# Side-chain changes in a nanobody against ribosomal protein bS20

Target, small ribosomal subunit protein bS20 from Planctomycetota: MPNSNSATKRLRQNVTRRDRNRAVKSDLRTQLRKVHAAVAAGDVATAEAEFIVVAKKLDQAGSSKIMHRNTASRTKSRLQKAIKAVKQKAAQ

Starting nanobody, numbered sequentially like the target: EVQLVESGGGLVQAGGSLRLFCAASGFTLSDYIIAWLRQAPGKRREWVALIDKNEPPIYADSVKDRFTISRDNAKNTVSLQMNSLKPEDTAIYFCARLDEDFVYLWGQGTQVTVSS

Modelled complex:
Amino acid sequence: MPNSNSATKRLRQNVTRRDRNRAVKSDLRTQLRKVHAAVAAGDVATAEAEFIVVAKKLDQAGSSKIMHRNTASRTKSRLQKAIKAVKQKAAQ
Amino acid sequence: EVQLVESGGGLVQAGGSLRLFCAASGFTLSDYIIAWLRQAPGKRREWVALIDKNEPPIYADSVKDRFTISRDNAKNTVSLQMNSLKPEDTAIYFCARLDEDFVYLWGQGTQVTVSS
Repeated sequence: MPNSNSATKRLRQNVTRRDRNRAVKSDLRTQLRKVHAAVAAGDVATAEAEFIVVAKKLDQAGSSKIMHRNTASRTKSRLQKAIKAVKQKAAQ
Repeated sequence: EVQLVESGGGLVQAGGSLRLFCAASGFTLSDYIIAWLRQAPGKRREWVALIDKNEPPIYADSVKDRFTISRDNAKNTVSLQMNSLKPEDTAIYFCARLDEDFVYLWGQGTQVTVSS
């Protein structure tokens, strides 16, 4: 069964795209875990620094449809709330 | 009842090794992010290592390449292998269950003391 050059190219592109998307999701989960760890430790400075990184990645994932925009927005909101709570405890 | 119990702490010479264990009851460890944190006297708590379902573990820079976190799903435990221990590693080590809503479950901690 002959494969056209266009069909073969499209198959290679699909595999590469899947690998890139998997890497983006894995990287995003890693950055989320770093914020969780900093919040658990009560480390406001680290939590805020890691949040800036992860918020950008969440926006990019929502825009590229790797993640639903509503899920990305809800995740950012939960992180912001958790960091605010740690900041309030540290100020007291 | 949902619990985490740490064990394996003790006194060890600098350069030595120690393995900590965290046993869970009342829930399945592999469904959650599990972290080791530590707190030295007079210092704030800091995270050490973290393991999540289907993801590689992550480590704080201060323990990278010396500590290894692993999970035994059959025993419902997480362990922390600590090699090349330094006096700076002296702390109470806590196992914690983290979730996406920032609801934490903590063990009572296990003391690790590294003498010079």

The site is mostly helical. One target stretch offers Ser26, Thr30 and the basic Arg29, Arg33 and Lys34, then His36 and a nonpolar patch of Ala37, Val39, Ala40 and Ala41. Arg78, Leu79 and Ala82 lie alongside.

Every structure and binding effect here is a computer prediction, not a measurement. Each mutant is compared with the parent, the best design up to that point.

## Aspartate 52 to glutamate, isoleucine 58 to leucine

This CDR2 mutant ranks better and becomes the parent. The longer acid at 52 moves its salt bridge from target Arg29 to Arg33, while Leu58 keeps the packing on Arg33 and adds Thr30. Binder Glu55 loses its hydrogen bond to Ser26. Either change could account for the gain.

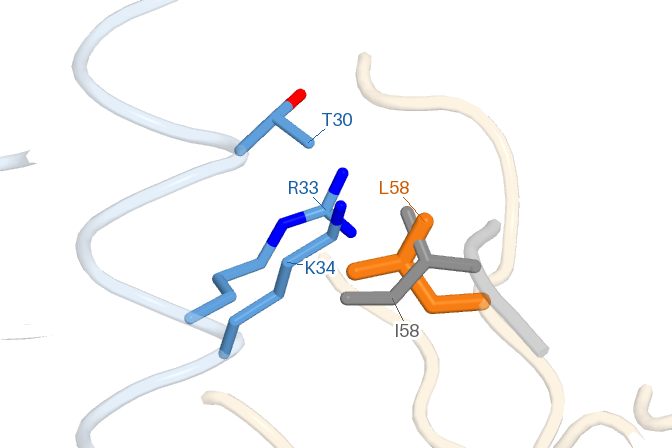
Isoleucine 58 to leucine near Thr30, Arg33 and Lys34, with the old side chain gray, the new orange and target residues blue. Dashes in these pictures mark polar contacts in a single prediction; a bond that most other predictions lack is treated as absent in the text.

## Glutamate 100 to aspartate

Predicted binding is stronger, and the change stays. This CDR3 acid trades a salt bridge with target Arg78 for one with Arg29. The charge is the same, so the shorter reach probably suits the site better.

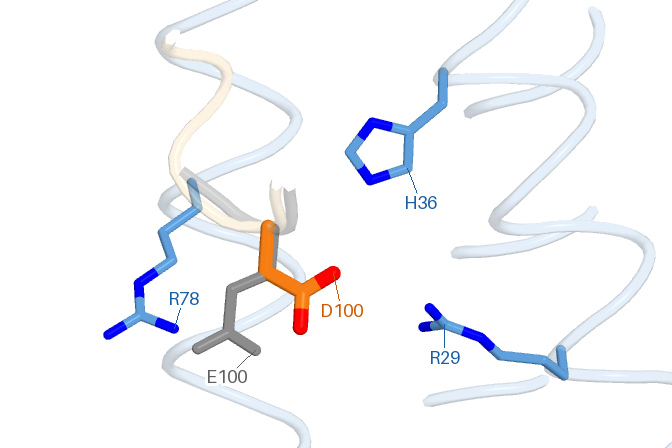
Glutamate 100 to aspartate, with target Arg29, His36 and Arg78.

## Leucine 58 to tryptophan, phenylalanine 102 to tryptophan

The mutant ranks far lower, with no reliable docked structure. In the parent, Leu58 rests on target Thr30 and Arg33, and CDR3's Phe102 on His36, Val39, Leu79 and Ala82. Either tryptophan may be too bulky.

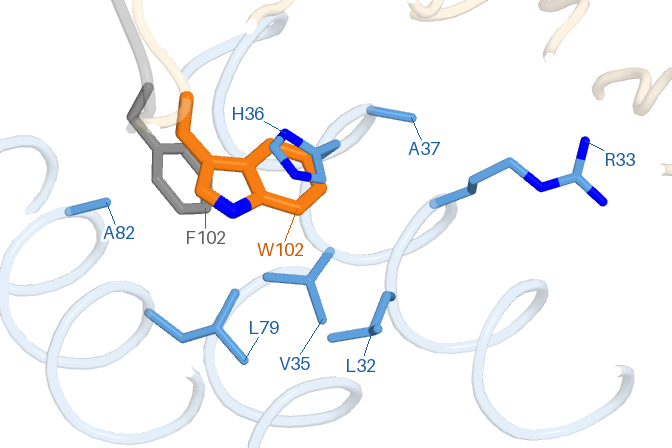
Phenylalanine 102 to tryptophan, overlaid on the parent's pose near target His36, Leu79 and Ala82.

## Leucine 50 to isoleucine, glutamate 55 to alanine

Predicted binding is much weaker. In CDR2, Ile50 keeps target Arg33 and adds Ala37, but Ala55 hardly reaches Arg29 and Arg33, which the glutamate lay against. Lost packing could be responsible, as could isoleucine's branching near the backbone.

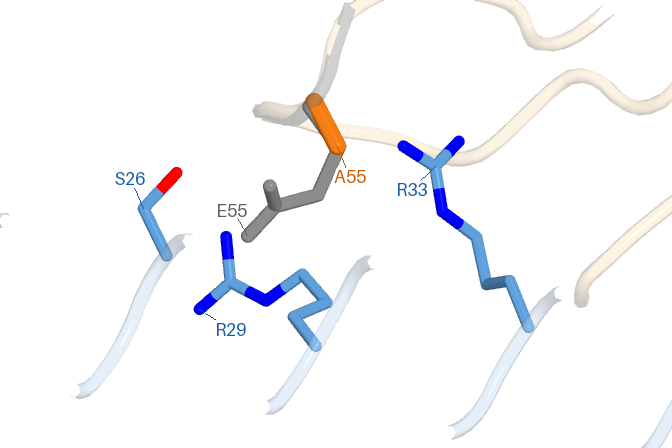
Glutamate 55 to alanine, with target Ser26, Arg29 and Arg33.

## Aspartate 101 to glutamine, phenylalanine 102 to leucine

This CDR3 pair ranks far worse, and its placement is uncertain. The parent's Asp101 only grazes target Arg78, so losing Phe102's broad aromatic contact is the likelier cause, though neither change is tested alone.

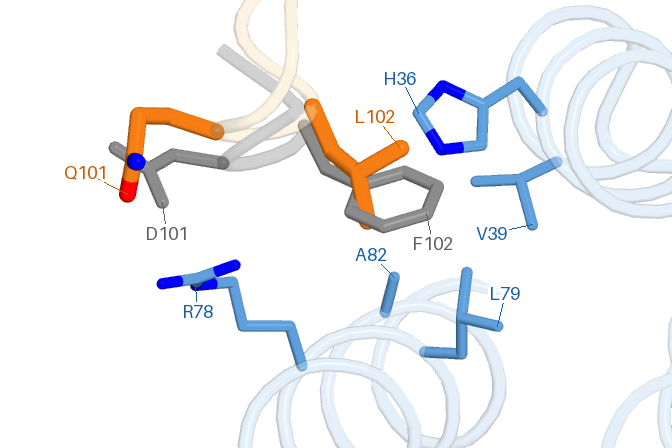
Aspartate 101 to glutamine and phenylalanine 102 to leucine, near target His36, Val39, Arg78 and Leu79.

## Leucine 50 to isoleucine, aspartate 100 to glutamine

Predicted binding is sharply reduced. Neutral Gln100 gives up the salt bridge to target Arg29 for a hydrogen bond to Arg78. Binder Ile33 leaves His36, and binder Arg45 loses its hydrogen bond to the Ala40 backbone. The missing charge is a plausible cause, but Ile50, again on Arg33 and Ala37, is also suspect.

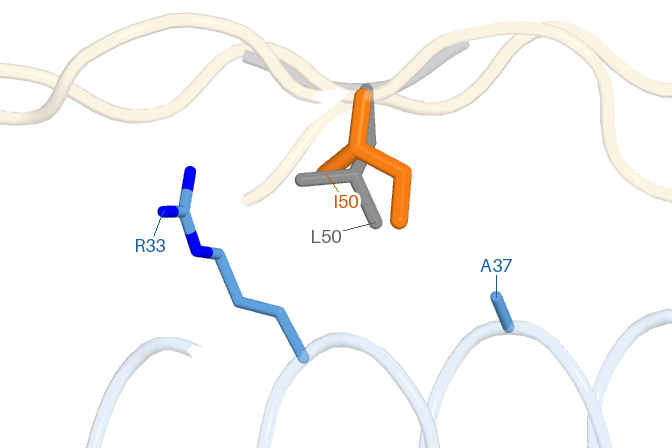
Leucine 50 to isoleucine, with target Arg33 and Ala37.

## Glutamate 55 to tyrosine, aspartate 99 to threonine

The mutant ranks higher and is carried forward. Tyr55 keeps the packing on target Arg29 and Arg33 and extends it to Ser26. Aromatic rings lie well against arginine, which may explain the gain. Position 99 in CDR3 only brushes His36 either way, and binder Ile33 loses that histidine.

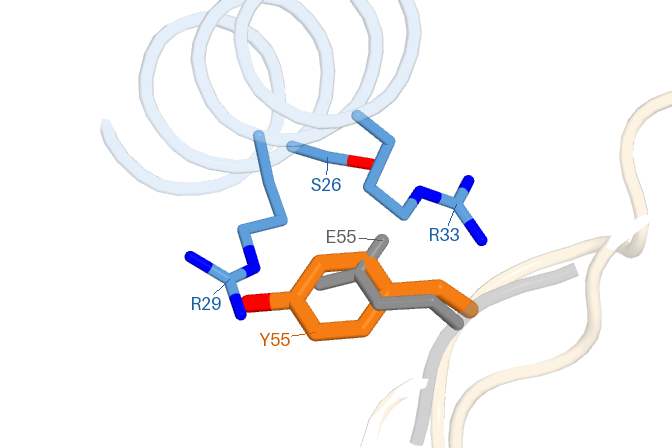
Glutamate 55 to tyrosine, with target Ser26, Arg29 and Arg33.

## Isoleucine 33 to leucine, asparagine 54 to glycine

Predicted binding is improved, making this the new parent. Binder Leu33, in CDR1, covers target Arg33 and His36, where isoleucine reached just the arginine. Binder Leu50 gains Ala37 and Leu98 gains Ala40, while Leu58 loses Thr30. Position 54 has no lasting target contact before or after, though glycine might help the CDR2 turn.

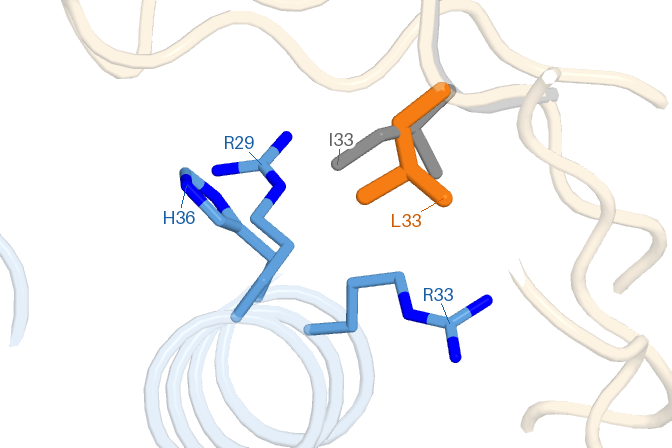
Isoleucine 33 to leucine, with target Arg29, Arg33 and His36.

## Leucine 98 to proline

This mutant is predicted to bind far worse. Leu98 packs against target His36 and Ala40, and proline holds neither. Binder Asp100 also loses its bonds to Arg29 and His36, suggesting that proline reshapes CDR3. A new hydrogen bond from binder Tyr104 to the His36 backbone does not compensate.

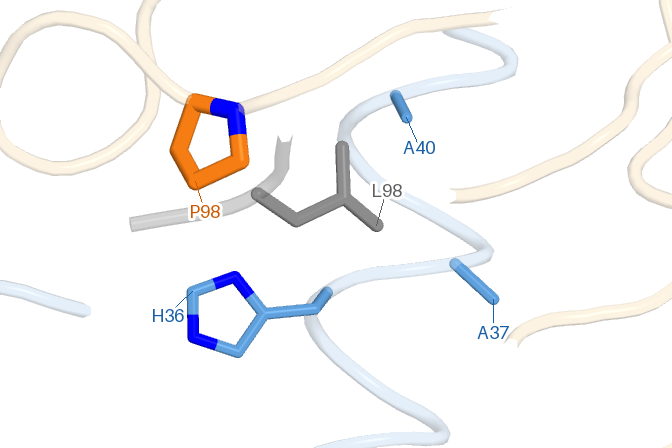
Leucine 98 to proline, with target His36, Ala37 and Ala40.

## Leucine 33 to glutamate, proline 56 to isoleucine

The pair ranks much lower and yields no trustworthy complex. Glutamate puts a charge where leucine packed on target Arg33 and His36, which may be costly to bury. Isoleucine might also disturb CDR2, where Pro56's backbone hydrogen-bonds to target Arg33.

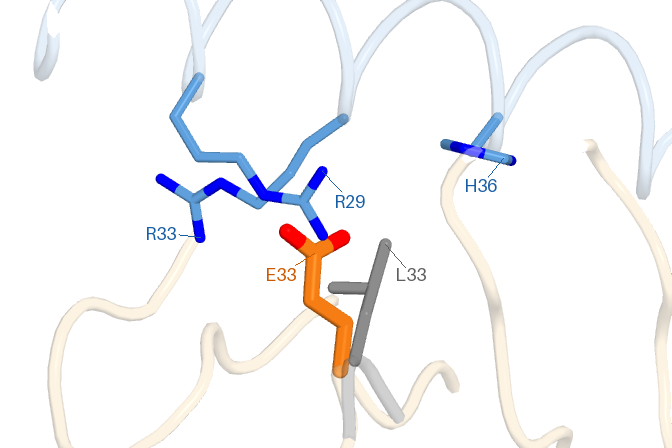
Leucine 33 to glutamate, overlaid on the parent's pose near target Arg29, Arg33 and His36.

## Leucine 33 to tyrosine, threonine 99 to leucine

Predicted binding is far weaker, and the binder's position is uncertain. The parent's Thr99 scarcely meets target His36, so tyrosine crowding Leu33's place against Arg33 and His36 seems the likelier cause.

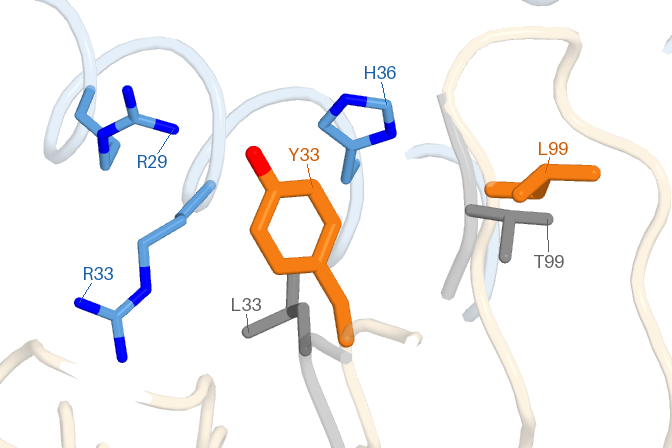
Leucine 33 to tyrosine and threonine 99 to leucine, near target Arg29, Arg33 and His36.

## Leucine 58 to alanine

The mutant ranks worse. Leu58 by now lies along target Arg33 and Lys34, which alanine hardly reaches. Binder Trp47 and Leu50 pick up Lys34, but Leu33 loses His36, and framework Leu37 and Arg45 lose Ala40. Leucine's bulk appears to help seat the binder.

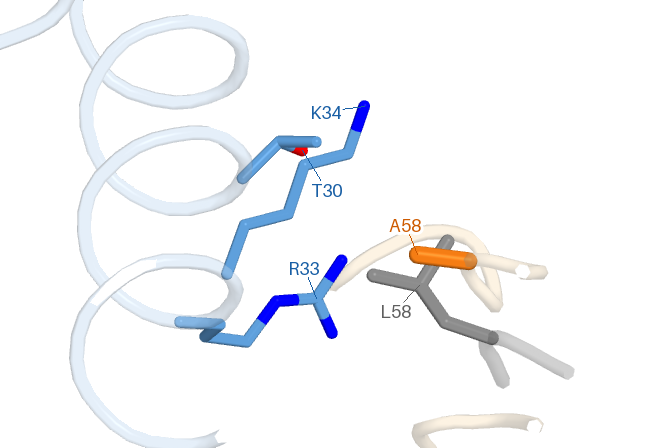
Leucine 58 to alanine, with target Thr30, Arg33 and Lys34.

## Leucine 58 to arginine, aspartate 100 to serine

This one ranks far lower, without a dependable binding mode. Arginine brings positive charge toward target Arg33 and Lys34, and serine removes the acid that engaged Arg29 and His36. Both plausibly hurt on such a basic surface.

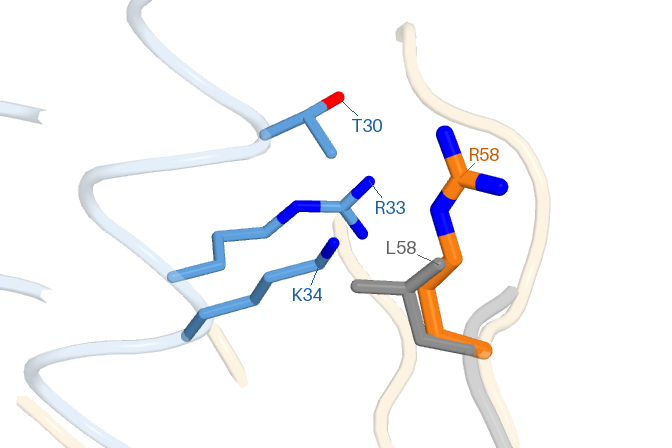
Leucine 58 to arginine, overlaid on the parent's pose near target Thr30, Arg33 and Lys34.

## Tyrosine 55 to aspartate, threonine 99 to aspartate

Predicted binding is greatly reduced. Asp55 forms a salt bridge with target Arg29 but loses Ser26, while position 99 still only skims His36. Binder Asp100 loses Arg29 and His36, and Tyr104 stops packing on His36. The acids may compete for Arg29, so a new salt bridge need not be a net gain.

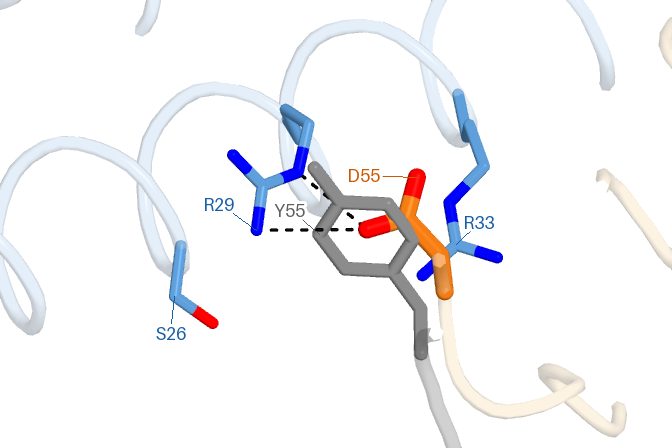
Tyrosine 55 to aspartate, with target Ser26, Arg29 and Arg33.

## Glutamate 52 to glutamine

The mutant is predicted to bind worse. Glutamine still packs on target Arg33 but cannot keep the salt bridge that the parent's Glu52 now makes with Arg29. Binder Tyr104 gains a hydrogen bond to the His36 backbone. Since the two side chains are similar in size, charge probably makes the difference.

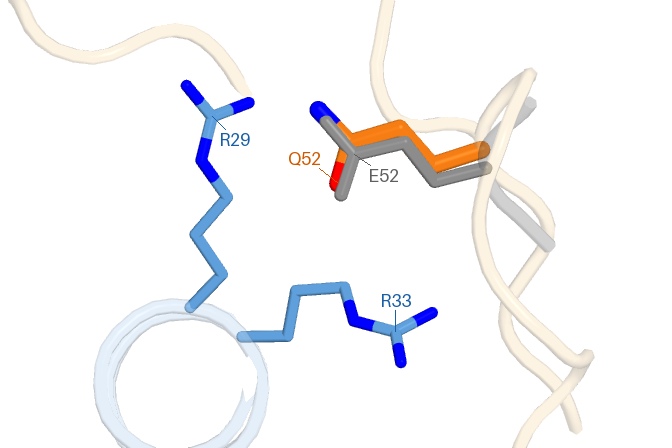
Glutamate 52 to glutamine, with target Arg29 and Arg33.

## Proline 56 to glutamate

Predicted binding is essentially unchanged, and the parent keeps proline. Both residues hydrogen-bond to target Arg33 through their backbone, which likely explains the tolerance.

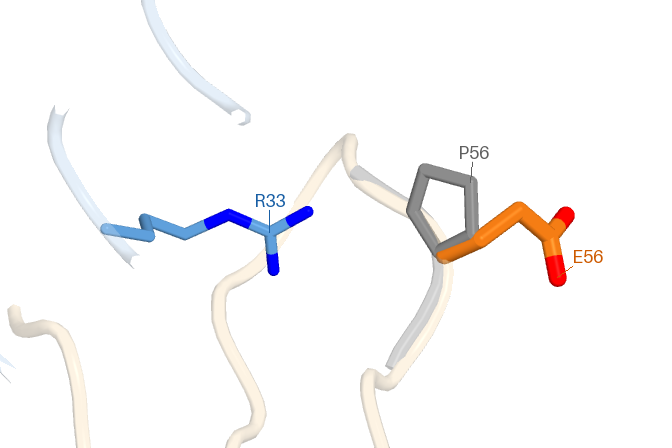
Proline 56 to glutamate, with target Arg33.

## Leucine 33 to phenylalanine, leucine 50 to tyrosine

The mutant ranks far worse. Tyr50 adds hydrogen bonds to the target backbone at Arg33 and Ala37, but binder Phe33 and Leu98 lose His36, Glu52 stops packing on target Arg33, and Pro56 loses its hydrogen bond there. The larger rings may push their neighbors out of place.

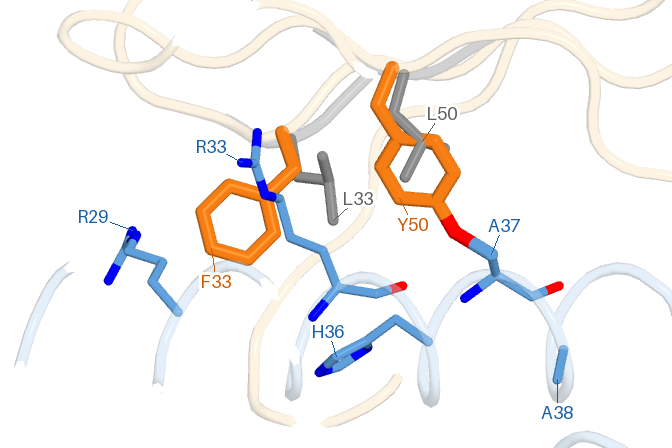
Leucine 33 to phenylalanine and leucine 50 to tyrosine, near target Arg33, His36 and Ala37.

## The final design and what bS20 wants

The best design carries Leu33, Glu52, Gly54, Tyr55, Leu58, Thr99 and Asp100. It ranks far better than the start, with a confidently predicted interface.

Final sequence: EVQLVESGGGLVQAGGSLRLFCAASGFTLSDYLIAWLRQAPGKRREWVALIEKGYPPLYADSVKDRFTISRDNAKNTVSLQMNSLKPEDTAIYFCARLTDDFVYLWGQGTQVTVSS

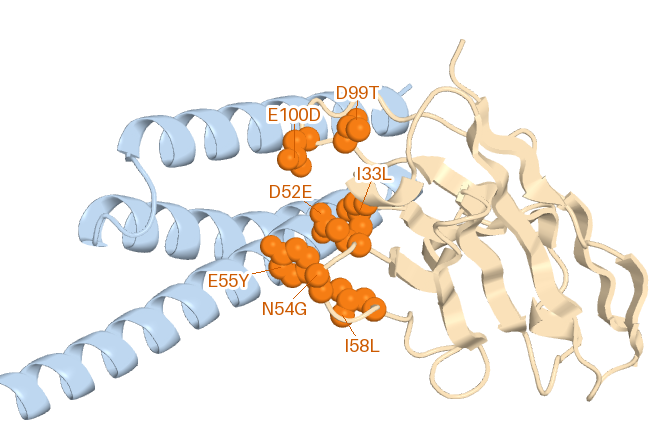
The final complex, with the target pale blue, the binder pale orange and changed side chains as orange spheres.

The predictions favor acids at binder positions 52 and 100, both paired with target Arg29, with aspartate preferred to glutamate at 100. Around target Arg33 they favor packing, from leucines at binder 33, 50 and 58 and tyrosine at 55. Binder Leu98, Phe102 and Tyr104 cover His36 and the nonpolar surface beside it, while framework Leu37, Trp47 and Trp106 rest on the target's alanines. Position 56 works through its backbone and accepts proline or glutamate.

Single changes argue against proline at 98, alanine at 58 and glutamine at 52. Paired changes, where blame is less certain, argue against aromatics at 33, 50 or 58, isoleucine at 50, glutamate at 33, arginine at 58, short side chains at 55, a neutral residue at 100 and replacing Phe102.